A minibinder against a UspA domain-containing protein

The surface covered by the binder lay on a UspA domain-containing protein from Desulfatitalea. It comprised an exposed strand edge, a neighbouring hydrophobic patch bordered by basic residues, and the side of a helix. The structures and outcomes described here were all computed, and no affinity was measured.

Target sequence: MKIMVGYDGSEMAHRALLVAQKRAKSMQAELHIFTAAGAGKLDSPQNNRLQEGLKDSEMLCKACNIACKLEMSNQELSVAEDIVRYASANQMDEIVIGLRRRSQLGKLLFGSTSRQVILDATCPVLCIK

Starting binder, 63 residues: SEEEEEEEEERSIFVVYVWKTKNGYAVLTFKDFNGPNSTELTVSLEEALDVILEFFEENDEEQ

Here is the predicted structure of the unmutated complex.
């Protein structure tokens, strides 16, 4: 079984990553942590946070004996198109996405990327809060 | 210290599966550790998204 999660260093993506790791451990699945093109610009503070989060997730996967692949994309596609393309090309069984809040106590909502992934994905999408 | 344990946040693993069907979308909600809480079939993406958001809001007791 192969589980994919998109990771851009955001709080939503981090929560999704943690759920995906728990699922991968429970199901003995291979976890693909996927970062779309442009998210890893080298000199941005966002890139530094992204790289640290990826390192932490790799360490957690090793500690829990989760088969894990970190994938960074250089495609000139929208984030949603890139996620769907990767999931199809690698025969992912599940894509994990997170909902976000407008504020700490605000309503939950789907971002444009998450909506497009659900619209276009060829496998089930697991939504988490 | 940090025994805030986790006895109830594993039950707060509220999750939803969604996928396309021939006639729309299937939405499976999970509320606890026993099989699916509900299964909904919708026609449009917006209906599926509304089902998902309502599920999480109804079960969102954490602040």
């Amino acid at each position: 079984m192969k589980i994919m999660v998109g990771y851009d260093g955001s709080e939503m993506a981090h929560r999704a990553l943690l759920v995906a790791q728990k699922r991968a451990k429970s199901m003995q699945a291979e976890l693909h942590i996927f970062t779309a093109a442009g998210a890893g610009k080298l000199d941005s503070p966002q890139n530094n946070r992204l790289q640290e989060g990826l390192k932490d997730s790799e360490m957690l996967c090793k500690a829990c004996n989760i088969a894990c692949k970190l994938e960074m994309s250089n495609q000139e596609l929208s984030v949603a198109e890139d996620i769907v393309r990767y999931a199809s090309a690698n025969q992912m069984d599940e894509i994990v996405i997170g909902l976000r809040r407008r504020s700490q106590l605000g309503k939950l909502l789907f971002g444009s990327t998450s909506r497009q992934v659900i619209l276009d994905a060829t496998c089930p999408v697991l939504c988490i809060k | 210290s940090e025994e805030e344990e986790e006895e109830e946040e594993e039950r707060s693993i509220f999750v939803v599966y969604v996928w396309k069907t021939k006639n729309g979308y299937a939405v499976l909600t999970f509320k606890d550790f026993n099989g699916p809480n509900s299964t909904e079939l919708t026609v449009s993406l917006e209906e599926a998204l509304d089902v998902i958001l309502e599920f999480f809001e109804e079960n969102d007791e954490e602040q």

The binder's first strand paired with the target's, with Val16 and Val18 forming backbone hydrogen bonds to target Cys127 and Val125. Its second helix laid Leu45, Leu49, Ile52, Leu53 and Phe56 across the hydrophobic patch. Each round tested substitutions in the parent, meaning the best design up to that point.

Round 1. Val18Lys and Glu46Arg, when placed in the parent, were predicted to shift binding very unfavorably. Val18 had rested against target Ile118 and Val125, while Glu46, in the second helix, had formed a salt bridge with target Arg115. The variant could not be placed reliably on the target. Burying a lysine and setting one arginine against another were both plausible causes, but the round did not separate them. Neither substitution was kept.

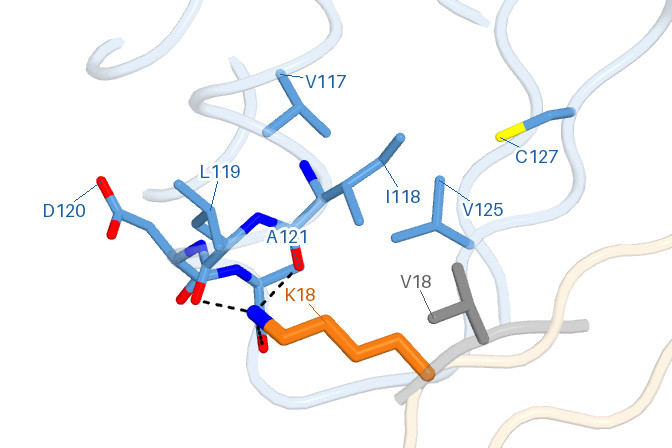
Val18Lys near target Ile118, Val125 and Cys127, with the old side chain gray, the new one orange and target residues blue. The close-ups each come from a single predicted structure, whose polar contacts are dashed; the description keeps to bonds found in a majority of the models.

Round 2. Tyr25Ala, in the second strand, came out about level with the parent in predicted binding. The tyrosine had only grazed target Ile118 and Leu119, and alanine made no lasting contact. Binder Val18 and Leu45 lost some packing, while binder Lys20 gained a hydrogen bond to the backbone of target Ala121 and binder Phe33 reached target Lys22 and Arg23. These shifts may have cancelled, and the parent stayed.

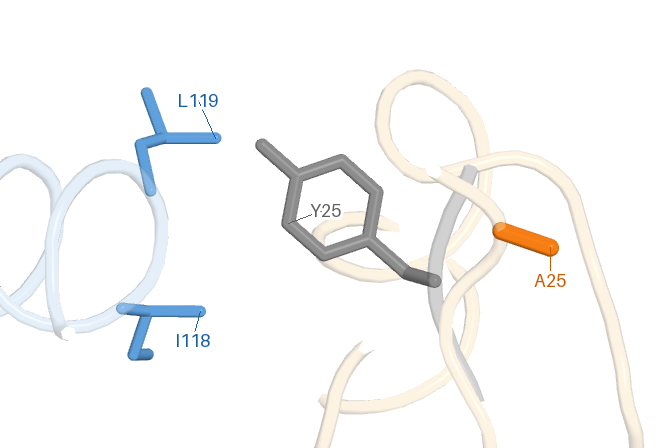
Tyr25Ala beside target Ile118 and Leu119.

Round 3. Phe14Pro, in the loop before the first strand, made the binder more potent than the parent in the prediction. Phenylalanine had brushed target Cys127 and Lys129, and proline brushed only Lys129. Binder Phe33 gained contact with target Lys22, and binder Asn59 lost a backbone hydrogen bond to Lys129. The contacts offered no clear explanation, though proline may have stiffened the approach to the strand. This variant became the parent.

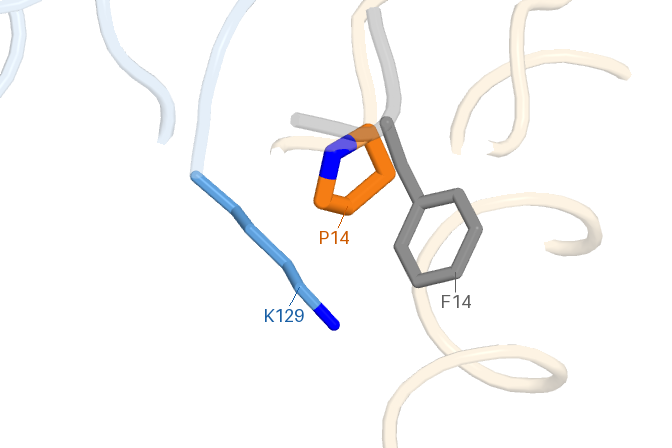
Phe14Pro beside target Lys129.

Round 4. Val15Ser and Val18Gln were introduced together, and predicted affinity worsened sharply. These first-strand valines had covered target Leu126 and Ile128, and Ile118 and Val125, respectively. With polar side chains in their place, no dependable binding arrangement emerged. As in round 1, the result suggested that the paired strand needed nonpolar side chains, although Val18 was never changed alone. Both substitutions were dropped.

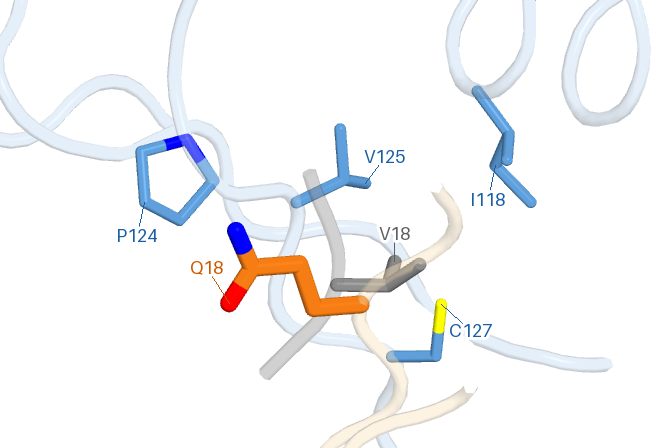
Val18Gln near target Ile118, Pro124, Val125 and Cys127.

Round 5. Tyr17Gln and Trp19Tyr, both in the first strand, shifted predicted binding favorably. Glutamine preserved the old tyrosine's hydrogen bond to target Glu94 and its contact with Pro124, but gave up packing against Glu94 and Leu126. Tyr19 lay against target Pro124 as tryptophan had. Binder Ile13 also gained contact with target Val19, and binder Asn34 a hydrogen bond to target Ser26. Smaller side chains may have let the binder settle better, but neither could be credited alone. Both were carried forward.

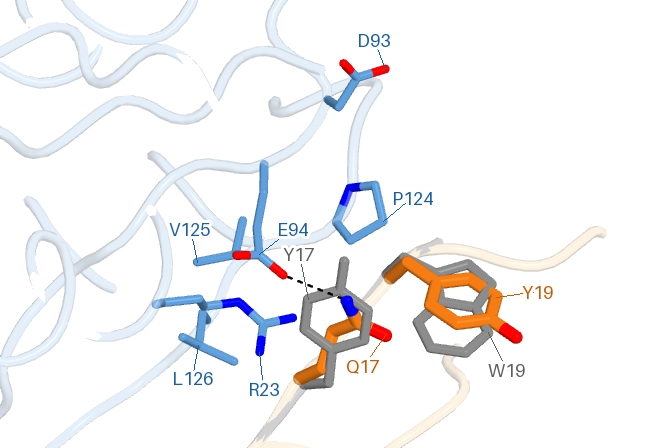
Tyr17Gln and Trp19Tyr near target Arg23, Glu94, Pro124 and Leu126.

Round 6. Tyr25Ala with Leu53Ile fell below the parent in predicted binding. Ala25 again lost the tyrosine's light touch on the target. In the second helix, Leu53 had reached target Leu108, Leu109 and Phe110, whereas isoleucine missed Leu109. The two contacts gained elsewhere in round 5 disappeared, and binder Lys31 approached the like-charged target Arg23. Since Tyr25Ala had been neutral in an earlier parent, Leu53Ile was the likelier cause. The pair was set aside.

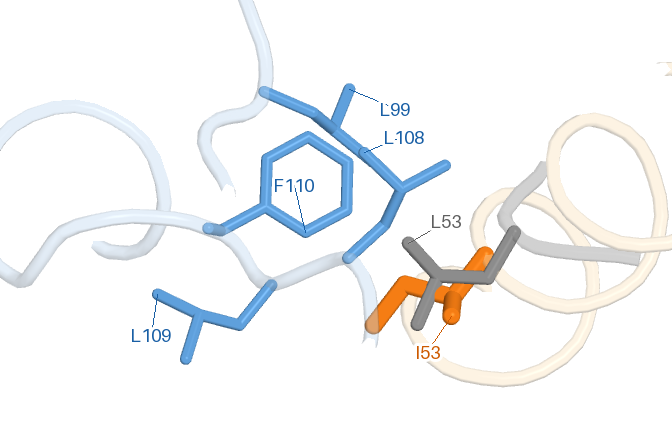
Leu53Ile among target Leu99, Leu108, Leu109 and Phe110.

Round 7. Val15Ala with Leu53Ile left the binder less potent than the parent in the prediction. Ala15 still met target Leu126, but Ile53 retained only Phe110 of leucine's three partners, and neighbouring binder Ile52 lost target Cys127. Isoleucine branches closer to the backbone and suits helices less well than leucine. That could explain both this round and the previous one, though a cost from Val15Ala remained possible. Neither was kept.

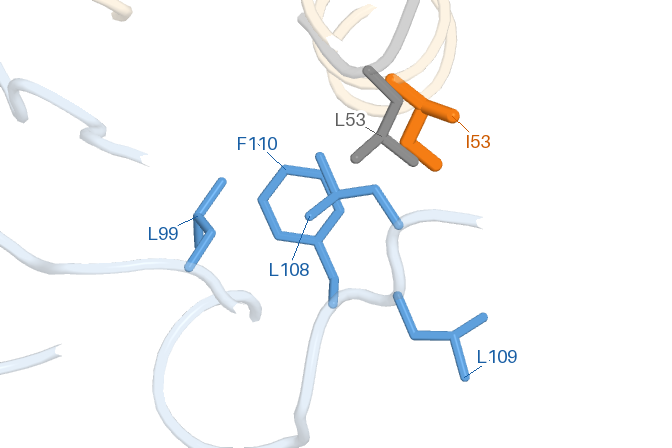
Leu53Ile near target Leu99, Leu108, Leu109 and Phe110.

Round 8. Leu45Phe was introduced in the second helix, and predicted affinity was about maintained. The ring kept leucine's contacts with target Ile118 and Leu119 and added Arg115. The site apparently had room for a larger hydrophobic group without rewarding it, so leucine stayed.

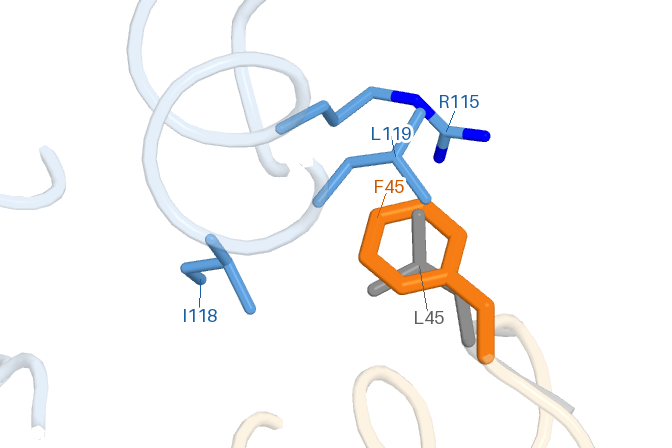
Leu45Phe against target Arg115, Ile118 and Leu119.

Round 9. Glu5Asp and Phe33Met, when placed in the parent, shifted predicted binding favorably. Position 5, in the first helix, had no lasting target contact with either acid. In a binder loop, Phe33 had leaned on target Lys22, and methionine reached both Lys22 and Arg23. Its flexible chain may have fitted well along the nonpolar stems of these basic residues, although its effect was not isolated. Both substitutions entered the parent.

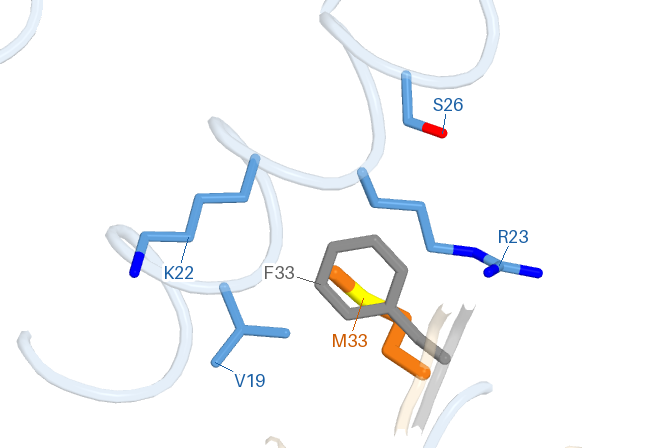
Phe33Met near target Val19, Lys22, Arg23 and Ser26.

Round 10. Met33Trp ranked below the parent in predicted binding. Tryptophan kept the contacts with target Lys22 and Arg23 and added Val19, but binder Ile13 lost its own contact with that valine. The bulky ring may have displaced a useful neighbour. Taken with round 9, this suggested that flexibility served better here than aromatic bulk, and methionine was retained.

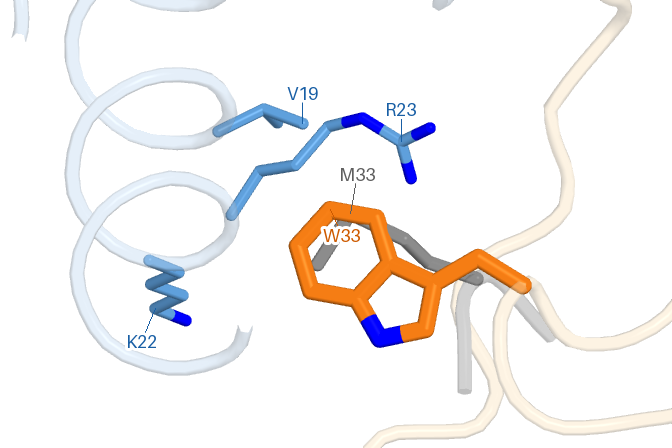
Met33Trp against target Val19, Lys22 and Arg23.

Round 11. Glu9Phe with Asn23Asp made the binder less potent than the parent in the prediction. Neither loop position held a contact with the target before or after. Elsewhere, binder Glu46 lost its salt bridge to target Arg115, binder Ile13 and Leu45 lost packing, and binder Lys31 neared target Arg23. New packing by binder Met33 and Leu49 apparently did not compensate. How the substitutions caused these shifts was unclear, and both were dropped.

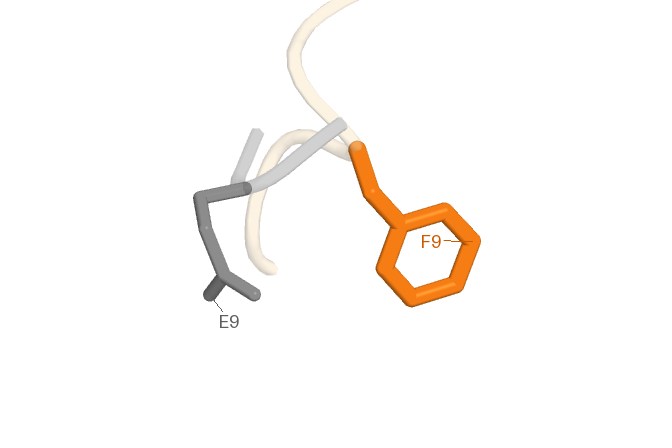
Glu9Phe with the old binder laid onto the new pose, and no target residue close enough to draw.

Round 12. Gln17Leu and Asn34Glu were introduced, and predicted affinity stayed about the same. Leucine gave up the hydrogen bond to target Glu94 and instead nestled against Glu94, Pro124 and Leu126. Loop residue Asn34 had only skimmed target Ser26 in this parent, whereas glutamate hydrogen-bonded to it. Binder Ile13 also reached target Lys22. The gains may have balanced the lost bond, and the parent was unchanged.

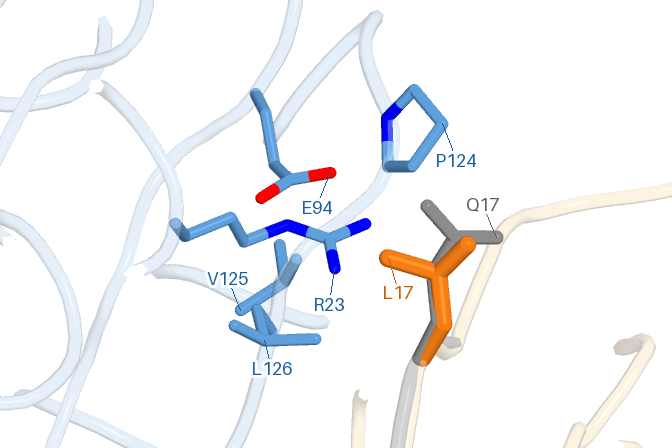
Gln17Leu near target Arg23, Glu94, Pro124 and Leu126.

Round 13. Val16Ala and Leu45Phe left predicted binding about where it was. Ala16 kept the backbone hydrogen bond to target Cys127, and Phe45 again added target Arg115 to leucine's contacts. Position 16 seemed to bind through its main chain, which would explain why a smaller side chain was tolerated. Neither substitution was adopted.

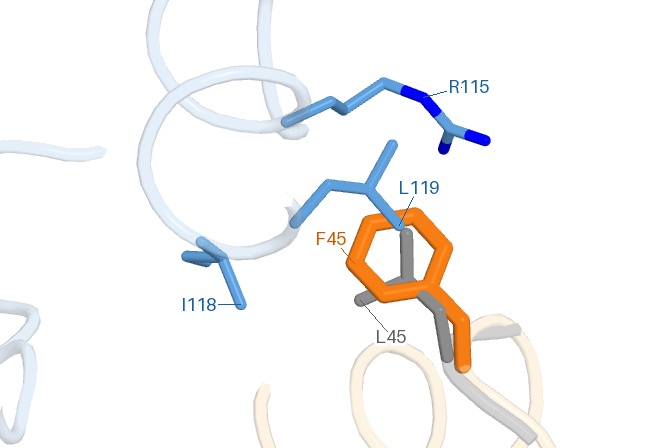
Leu45Phe beside target Arg115, Ile118 and Leu119.

Round 14. Glu9Phe alone came out about level with the parent in predicted binding. This loop position, previously clear of the target, gained a backbone hydrogen bond to target Lys22, while binder Glu57 lost one to the backbone of target Leu108. The result suggested that the decline in round 11 had come from Asn23Asp or from the combination. Glutamate stayed.

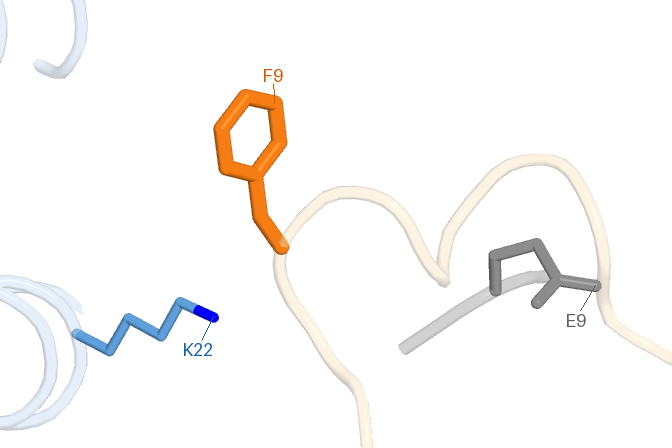
Glu9Phe near target Lys22, with the old binder laid onto the new pose.

Round 15. Glu10Trp, in the same loop, made the binder less potent than the parent in the prediction. Glutamate had made no stable contact, and tryptophan merely grazed target Lys22. The contacts did not explain the decline, though losing an acid near a basic surface might have contributed. The substitution was discarded.

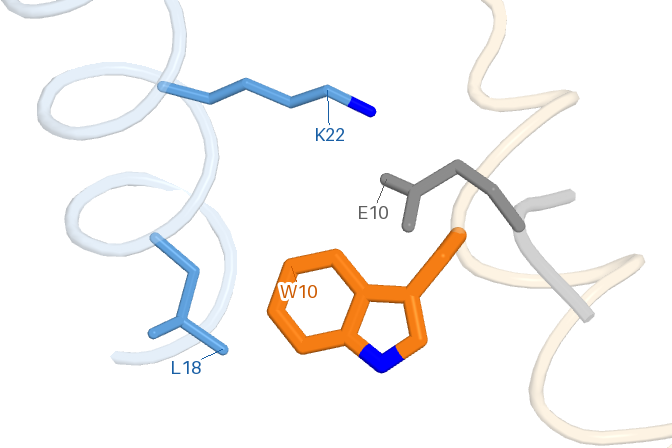
Glu10Trp near target Leu18 and Lys22.

Round 16. Glu9Phe and Leu45Phe were combined, and predicted affinity was about maintained. Phe9 had no persistent target contact this time, while Phe45 met target Arg115 as well as Ile118 and Leu119. Two individually neutral substitutions remained neutral together, and the parent stood.

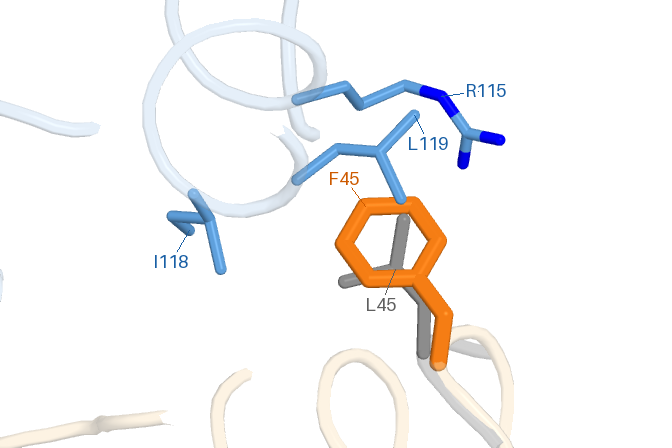
Leu45Phe near target Arg115, Ile118 and Leu119.

The best design overall came from round 9 and carried Glu5Asp, Phe14Pro, Tyr17Gln, Trp19Tyr and Phe33Met. Its predicted binding was far better than that of the starting binder, and its interface was modelled with confidence.

Final binder: SEEEDEEEEERSIPVVQVYKTKNGYAVLTFKDMNGPNSTELTVSLEEALDVILEFFEENDEEQ

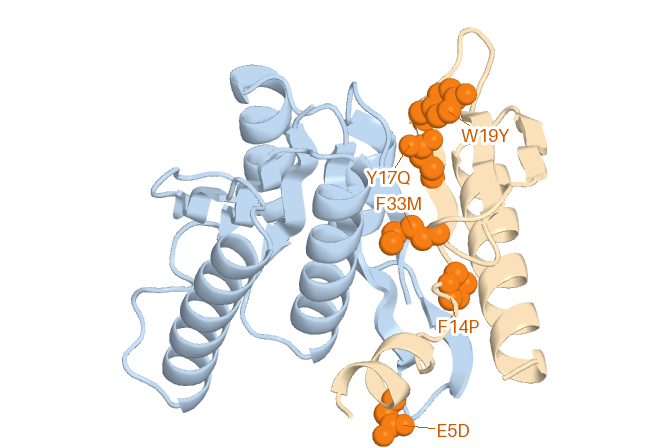
The whole final complex, with the target pale blue, the binder pale orange and side chains that differ from the start as orange spheres.

The predictions favored a binder strand paired through positions 16 and 18 with target Cys127 and Val125, with nonpolar side chains at 15 and 18 covering target Leu126, Ile128, Ile118 and Val125. Position 16 tolerated alanine. Gln17 with Tyr19 suited the region around target Glu94 and Pro124, and Leu17 was tolerated alongside Glu34. In the loops, the preferred residues were proline at 14 and flexible methionine at 33, the latter against target Lys22 and Arg23.

In the helix, the favored designs kept hydrophobic residues at 45, 49, 52, 53 and 56 over the patch that included target Leu108, Phe110 and Ile118, with leucine at 53 and either leucine or phenylalanine at 45. They also kept binder Glu46 facing target Arg115 and Asp60 facing Arg101 and Lys129, although positions 49, 52, 56 and 60 were never varied. The predictions argued against tryptophan at 10 or 33 and, on evidence from paired substitutions only, against polar or charged residues at 15 and 18, arginine at 46, isoleucine at 53 and aspartate at 23.